Side-chain edits to a nanobody against a phage terminase small subunit

A phenylalanine on one of the target's helices is the landmark of this site, with side chains from two of the nanobody's loops gathered around its ring. The target is a P27-family phage terminase small subunit from Peptoniphilaceae, or possibly one domain of it. Nothing here is measured: the structures are predictions, and every outcome is inferred from them.

Target sequence: MAKLKKETRIKKFIEKLKSFCKDLSEDEETLAMALIEEIAFMKITMEDLKEEVNLNGVITEMTQGEYSISRENPALKSYNTTVQRYNASIKQLDEFLNKNTDINNDEEDRLKSFLVKK

Starting nanobody sequence: QVQLQESGGGLVQAGSSLRLACAATGSTFRIKSMGWYRQAPGKQRGMVAIITRGGTTDYADSVKGRFTISRDNAKNTVYLQMNSLKPEDTATYYCHASLHILVFLIPDAEAYWGQGTQVTVSS

This is the structural model for those sequences.
Amino acid sequence: MAKLKKETRIKKFIEKLKSFCKDLSEDEETLAMALIEEIAFMKITMEDLKEEVNLNGVITEMTQGEYSISRENPALKSYNTTVQRYNASIKQLDEFLNKNTDINNDEEDRLKSFLVKK
Amino acid sequence: QVQLQESGGGLVQAGSSLRLACAATGSTFRIKSMGWYRQAPGKQRGMVAIITRGGTTDYADSVKGRFTISRDNAKNTVYLQMNSLKPEDTATYYCHASLHILVFLIPDAEAYWGQGTQVTVSS
Repeated sequence: MAKLKKETRIKKFIEKLKSFCKDLSEDEETLAMALIEEIAFMKITMEDLKEEVNLNGVITEMTQGEYSISRENPALKSYNTTVQRYNASIKQLDEFLNKNTDINNDEEDRLKSFLVKK
Repeated sequence: QVQLQESGGGLVQAGSSLRLACAATGSTFRIKSMGWYRQAPGKQRGMVAIITRGGTTDYADSVKGRFTISRDNAKNTVYLQMNSLKPEDTATYYCHASLHILVFLIPDAEAYWGQGTQVTVSS
């Protein structure tokens, strides 16, 4: 299976997340873009770490002289740490985007009033 | 709470079109996105299309260019226009509503689901 370069995969995910930001002000978009770039890097890093674990297993051999020592695959620990940060950052972005929906709650109440039959 | 009612499924020949509808009732003001998921026998449920309250859409790659999701804000209803249907589109289609704009990235702890409508595409 052909694998896209990491930079290309990051750029594609950034473009996807940017599509959810079209109603933001310039200042809000600037803040969102910093978070989006961090999220996209973490997303692609997680995919690569997960692939490494799937290929090599959760336990790996480390050679020390004539002996091998079984240890946890370091990519698994890195994956778990990155997942935690990614999830927190995604929630932050979702909350940031939801502020426009709070304004839309007021408009929804207005629409309900408007739809009362004459 | 939110209740979702689907309609529009059926049996059609390949190349045909169908339009699914999902009406949301109840405490809908907190719903940030709605969409459609589908599940074929023996497969996991997967996203087909979503639309946010602000109108942003996302589609599974397998349906891009053939399916169009749209929203009628006055009726709290989302529609899925399915064109150029293929036998691999055969599935139970579930309406989905979420408290999250980034629904495809956030675990679905408080999502609402419809009961499903069958779409069967014969060759």

Residues are numbered sequentially along each chain, not by an antibody scheme. At the start, the landmark, target Phe20, is met by Ile50, Thr52 and Thr56 of the nanobody's CDR2 and by Ile101, Leu102 and Phe104 of its CDR3. CDR3 also hydrogen-bonds to target Asp94. Each candidate is made by editing the best design so far and is compared with it.

The first candidate carries Thr28Arg in CDR1, which is predicted to be strongly beneficial. Thr28 has no steady contact, whereas Arg28 forms a backbone-to-backbone hydrogen bond with target Asn104. Its neighbours join in: Ser27 bonds to the same asparagine, Phe29 rests on target Ile103, and Arg30 pairs its backbone with that of target Asp102. Nanobody Lys32 and Phe104 lose their packing against target Asn98 and Lys16, respectively. The gain probably reflects CDR1 lining up along the target's chain, although the contacts do not show why arginine encourages this. The edit is carried forward.

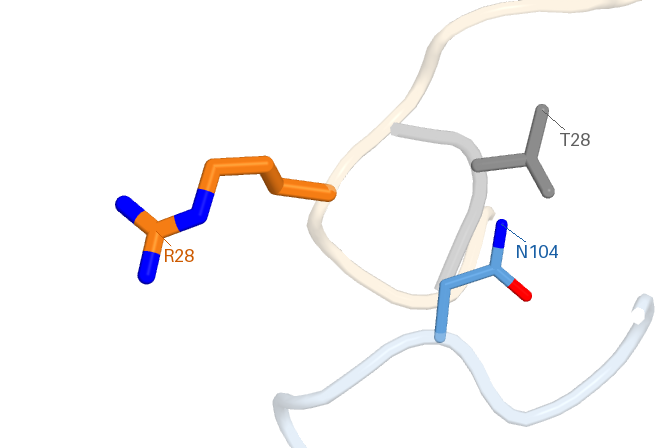
Thr28Arg beside target Asn104, with the old binder laid onto the new pose and the old side chain in gray, the new one in orange and target residues in blue. These views use one predicted model apiece and draw its polar contacts as dashes; the text follows the consensus of the predictions, so the two can differ.

Leu99Asn and Ile106Leu, both in CDR3, are together predicted to be deleterious. Leu99 only grazes target Asn98, and Asn99 makes a backbone hydrogen bond with it. However, Ile106 packs against target Asn87, Ile90 and Lys91, while Leu106 here keeps only Ile90, and the new CDR1 hydrogen bonds disappear. Either loss could explain the result, and neither edit is kept.

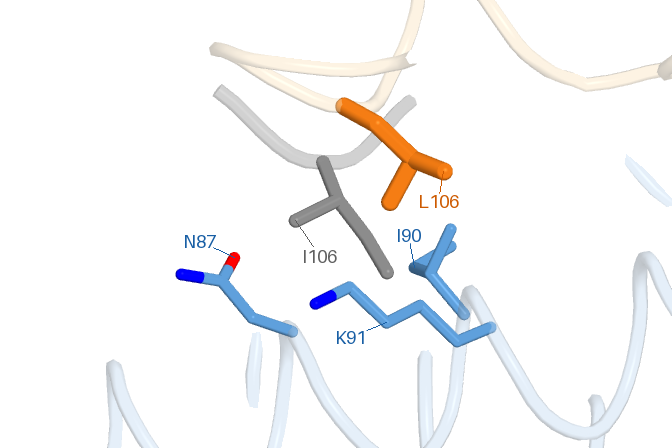
Ile106Leu with target Asn87, Ile90 and Lys91.

The prediction for Phe29Ser in CDR1 with Phe104Pro in CDR3 is also deleterious. Phe29 covers target Ile103, but the small serine only brushes target Asn105, and Pro104 scarcely reaches target Phe20, where Phe104 packs. The nanobody shifts, gaining some packing on target Ile90, Asp94 and Asn98 but losing the CDR1 backbone bonds. Removing two aromatic rings plausibly costs more than the new pose recovers, and the pair is dropped.

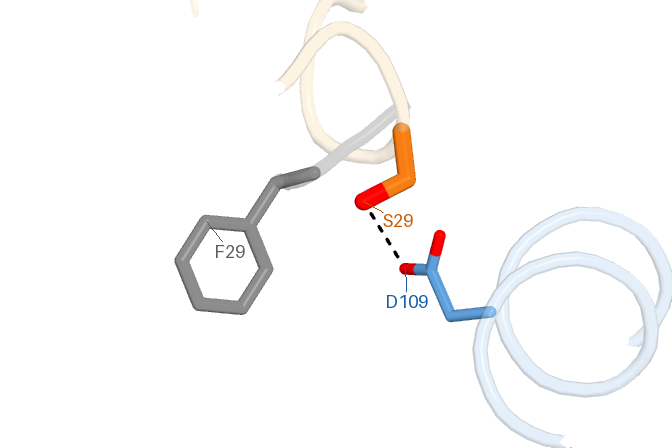
Phe29Ser near target Asp109, with the old binder laid onto the new pose.

Combining Phe29Arg with Ile106Ser is predicted to be strongly deleterious. Arg29 exchanges packing on target Ile103 for a salt bridge with target Asp102, and Ser106 exchanges the isoleucine's packing for a hydrogen bond to target Asn87. Nanobody Arg30 gains a salt bridge to target Glu108, while Arg53 loses one to target Asp106. Polar contacts near the surface compete with water, which may be why they fail to replace the hydrophobic ones. Both edits are discarded.

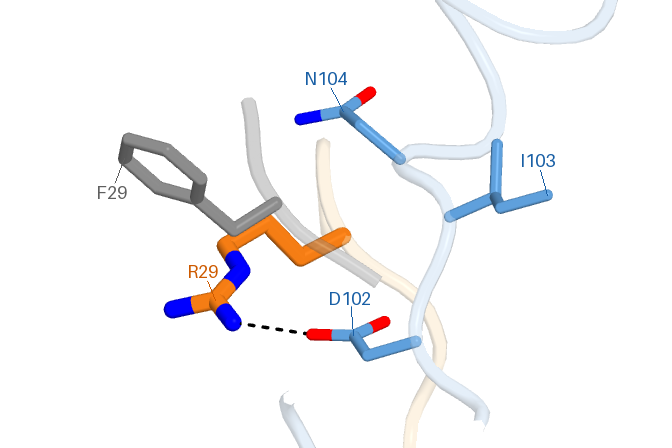
Phe29Arg with target Asp102, Ile103 and Asn104.

A candidate with Gly54Pro in CDR2 and Ile106Val is predicted to be deleterious. Gly54 lightly touches target Lys22, and the proline has no steady contact. Valine, one carbon smaller than isoleucine, retains target Asn87 and Ile90 but not Lys91. The shorter reach may be responsible, as may the constraint proline puts on the loop. The best design so far remains the one with Thr28Arg alone.

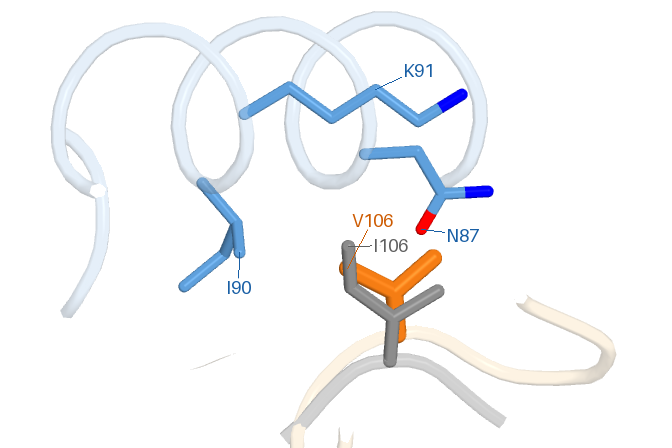
Ile106Val with target Asn87, Ile90 and Lys91.

Leu105Phe and Pro107Val, in CDR3, are jointly predicted to be beneficial. Leu105 packs on target Phe13 and Ile90. The larger ring keeps these, along with the backbone hydrogen bond to target Tyr86, and extends to Lys16, Leu17 and Phe20. Pro107 has no steady contact, whereas Val107 packs on target Val83 and Tyr86 and makes a backbone hydrogen bond with Asn87, plausibly through the amide hydrogen that proline lacks. Nanobody Leu102 also gains target Leu17 and Ile90. Fuller hydrophobic packing appears to outweigh the loss of the contacts from nanobody Phe104 to target Phe20 and from Ile106 to target Asn87, and of the Arg53 salt bridge. Both edits are carried forward.

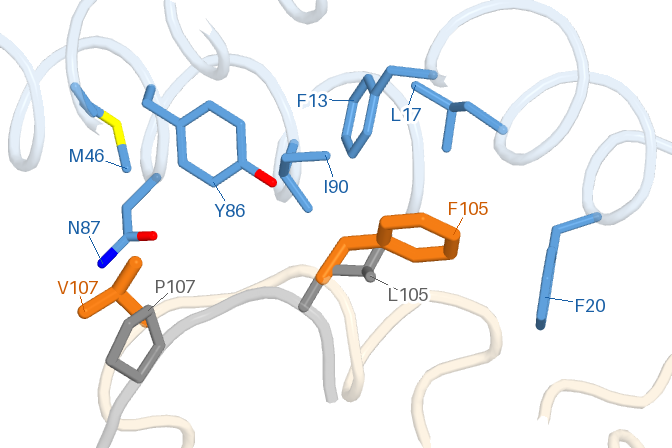
Leu105Phe and Pro107Val among target Phe13, Leu17, Phe20, Met46, Tyr86, Asn87 and Ile90.

For Ile101Lys with Leu102His, in CDR3, the predicted effect is strongly deleterious. In the best design so far, Ile101 lies on target Leu97 and Asn98, and Leu102 sits among target Leu17, Phe20, Ile90, Leu93, Asp94 and Leu97. Both backbones bond to Asp94. The candidate yields no reliable model of the complex, so its contacts are unknown. Burying charged and polar groups in such a hydrophobic patch is the likely obstacle, and the edits are rejected.

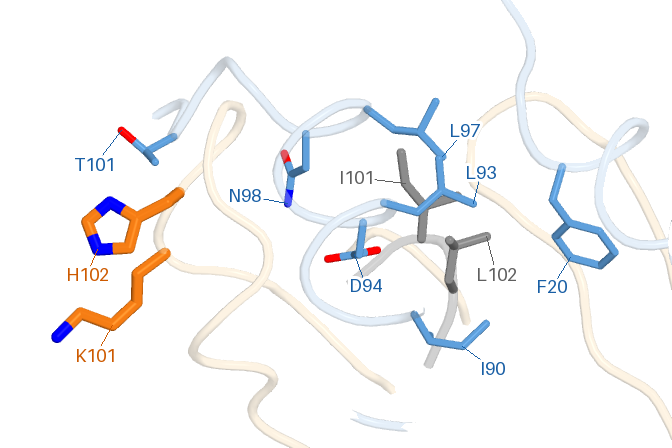
Ile101Lys and Leu102His, laid onto the earlier design's pose, with target Phe20, Ile90, Leu93, Asp94, Leu97 and Asn98.

Leu102Met with Val107Ile is predicted to be neutral. Methionine keeps target Phe20, Leu97 and Asp94, including the backbone bond, but gives up the leucine's contacts with Leu17, Ile90 and Leu93. Ile107 adds target Met46 to the valine's contacts. Both positions stay hydrophobic, which may be why little changes, and the pair is not adopted.

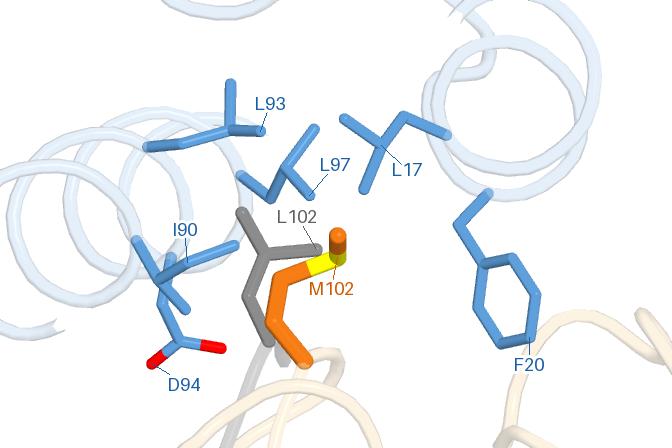
Leu102Met with target Leu17, Phe20, Ile90, Leu93, Asp94 and Leu97.

Asp58Glu in CDR2, together with Leu99Asn, is predicted to be beneficial. Glutamate preserves the aspartate's packing and salt bridge with target Lys16, and the longer side chain also reaches target Phe20. Asn99 only skims target Asp94 and Asn98, much as the leucine skims Asn98. Nanobody Ile50 leaves target Phe20, and Lys32 loses a hydrogen bond to target Asn98. These small exchanges do not clearly explain the gain or assign it to either edit. This candidate becomes the best design so far.

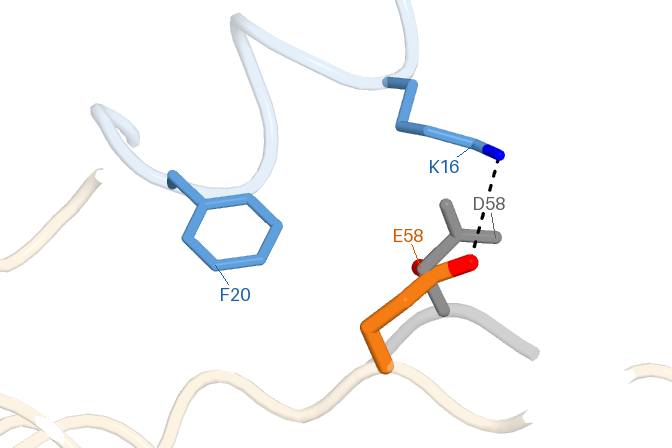
Asp58Glu with target Lys16 and Phe20.

On its own, Phe105Arg is predicted to be strongly deleterious. The phenylalanine fills the space among target Phe13, Lys16, Leu17, Phe20 and Ile90, and with arginine no dependable pose emerges. A positive charge probably cannot be accommodated among these hydrophobic side chains and next to a lysine. Phe105 stays.

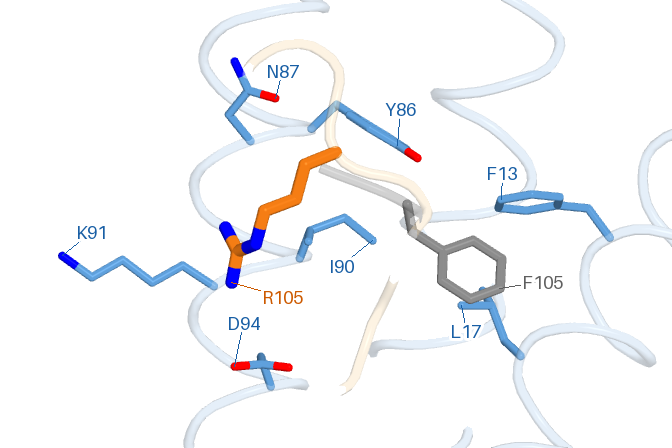
Phe105Arg with target Phe13, Leu17, Tyr86, Asn87, Ile90, Lys91 and Asp94.

A strongly deleterious effect is predicted for the single edit Ile106Thr. The isoleucine packs on target Ile90 and Lys91, and threonine holds only Ile90. Nanobody Leu102 also loses target Leu17 and Ile90, which suggests that a smaller, more polar residue here loosens the seating of the loop. This agrees with the candidates carrying serine and valine, and the edit is set aside.

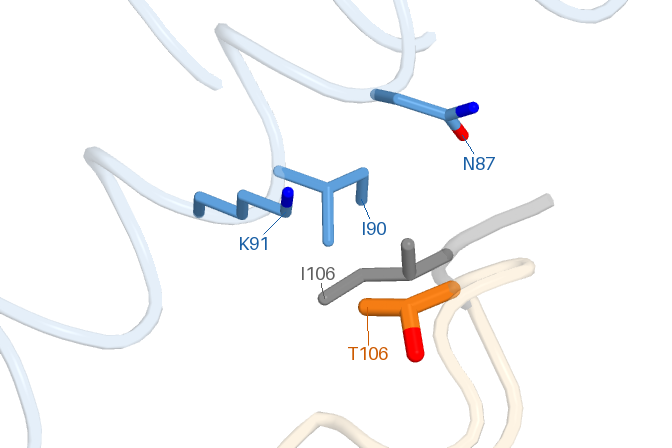
Ile106Thr with target Asn87, Ile90 and Lys91.

Val107Ile alone is predicted to be neutral. The backbone bond to target Asn87 and the packing on Tyr86 persist, while the side chain trades target Val83 for Asn87 and nanobody Ile106 picks up target Asp94. The position seems to accept either branched residue, and valine is retained.

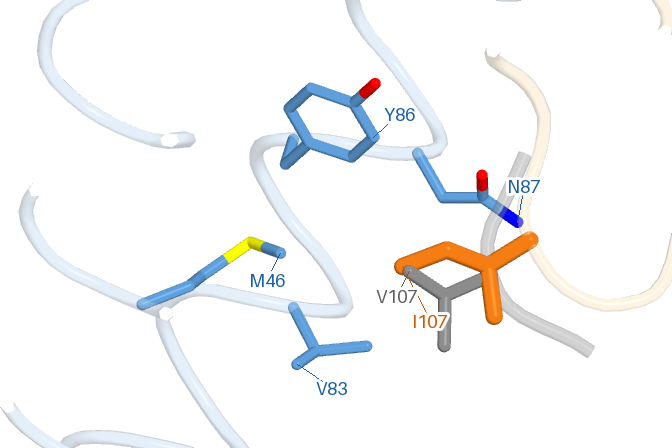
Val107Ile with target Met46, Val83, Tyr86 and Asn87.

Pairing Asn99Thr with Phe105Arg is predicted to be strongly deleterious. Again the nanobody cannot be placed with confidence. Asn99 has only marginal contacts to lose, and removing the Phe105 ring in favor of arginine has this effect by itself, so little is learned about threonine. Neither edit is kept.

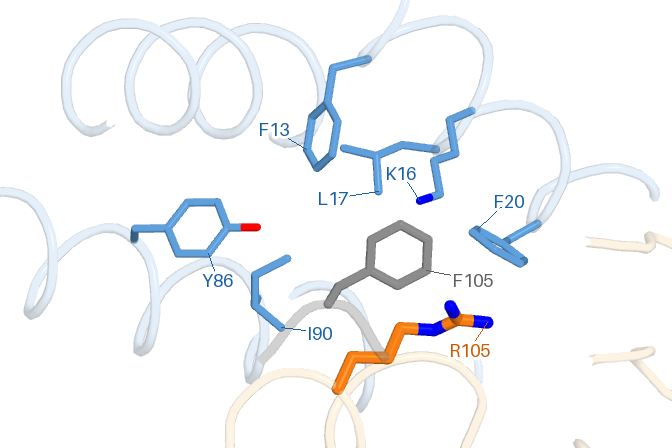
Phe105Arg with target Phe13, Lys16, Leu17, Phe20, Tyr86 and Ile90.

Glu58Asp and Phe105Leu restore two starting residues, a change predicted to be strongly deleterious. Asp58 keeps the salt bridge but not the glutamate's packing on target Lys16 and Phe20. Leu105 keeps target Phe13, Ile90 and the Tyr86 backbone bond, but lets go of Lys16, Leu17 and Phe20. Nanobody Phe104 returns to target Phe20, while Leu102 loses target Leu17 and Ile90. An underfilled hydrophobic patch is a reasonable explanation, though the two edits share the result. Glu58 and Phe105 remain.

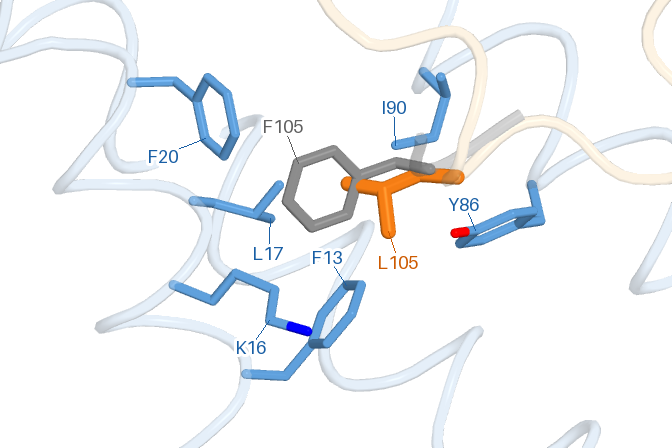
Phe105Leu with target Phe13, Lys16, Leu17, Phe20, Tyr86 and Ile90.

Arg28Thr and Ser33Thr in CDR1, combined with Ile106Leu, are predicted to be beneficial. Neither CDR1 position has a steady contact before or after, so Arg28 has already lost its early role. Leu106 holds target Ile90 and Lys91, as the isoleucine does, and adds Asn87. Nanobody Ile50 regains target Phe20 as Glu58 leaves it. The broader packing at position 106 may contribute, but the same leucine reaches only Ile90 in an earlier candidate, so its fit seems to depend on the surrounding residues. All three edits are carried forward.

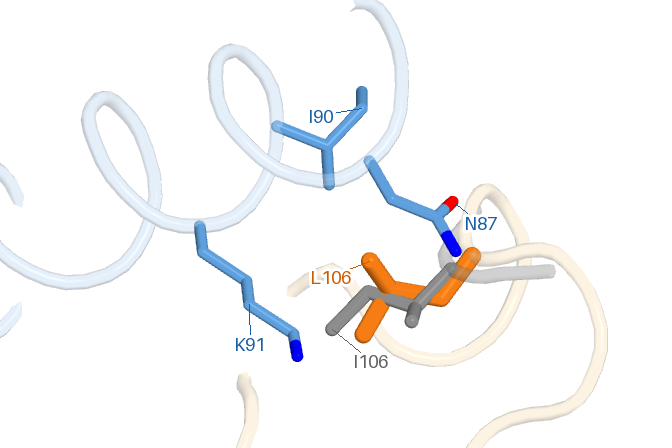
Ile106Leu with target Asn87, Ile90 and Lys91.

The prediction for Thr56Lys in CDR2 is neutral. Threonine packs on target Phe20 and hydrogen-bonds to target Lys22. Lysine keeps Phe20 and instead packs on and bonds to target Ser19. One polar partner replaces another, apparently at no net cost, and Thr56 stays.

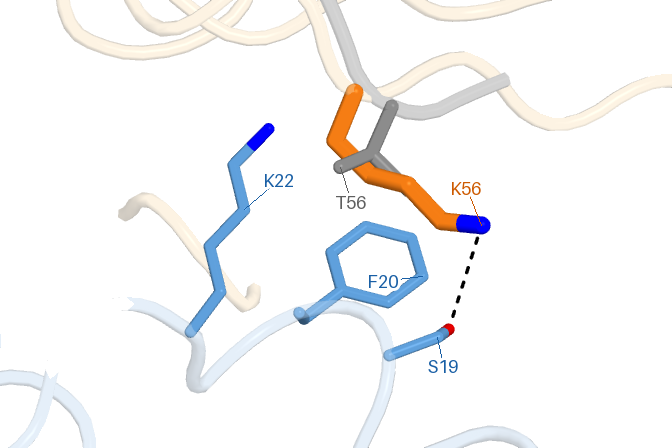
Thr56Lys with target Ser19, Phe20 and Lys22.

The overall best design is therefore the candidate made with Arg28Thr, Ser33Thr and Ile106Leu. It differs from the start by Ser33Thr, Asp58Glu, Leu99Asn, Leu105Phe, Ile106Leu and Pro107Val. Its interface is modelled with confidence, and it is predicted to be a large improvement on the starting nanobody.

Final nanobody sequence: QVQLQESGGGLVQAGSSLRLACAATGSTFRIKTMGWYRQAPGKQRGMVAIITRGGTTEYADSVKGRFTISRDNAKNTVYLQMNSLKPEDTATYYCHASNHILVFFLVDAEAYWGQGTQVTVSS

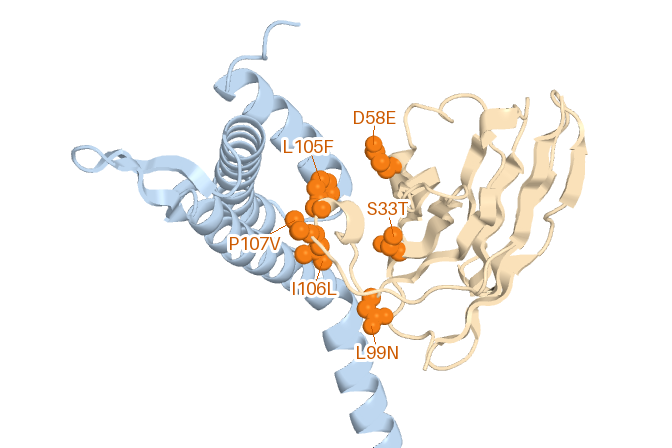
The final complex, with the target in pale blue, the binder in pale orange and side chains that differ from the start as orange spheres.

Against this target, the predictions favor a hydrophobic CDR3 held in place by hydrogen bonds to its backbone. They favor phenylalanine at nanobody position 105, among target Phe13, Leu17, Phe20 and Ile90, and nonpolar residues at 101 and 102, over target Leu97 and Phe20, with methionine apparently tolerated at 102. Position 106 does best with leucine or isoleucine reaching both Ile90 and Lys91 of the target, and 107 with valine or isoleucine on target Tyr86. The loop's backbone bonds to target Tyr86, Asn87 and Asp94, and nanobody His100 also bonds to Asp94. In CDR2, the favored designs cover target Phe20 and present an acidic residue at 58, glutamate in the best of them, to target Lys16, while 56 accepts threonine or lysine. The CDR1 backbone pairing accompanies an early gain but is absent from the final interface. The predictions argue against arginine at 105, against charged and polar residues placed together at 101 and 102, and against small or polar side chains at 106, even when they offer a new hydrogen bond.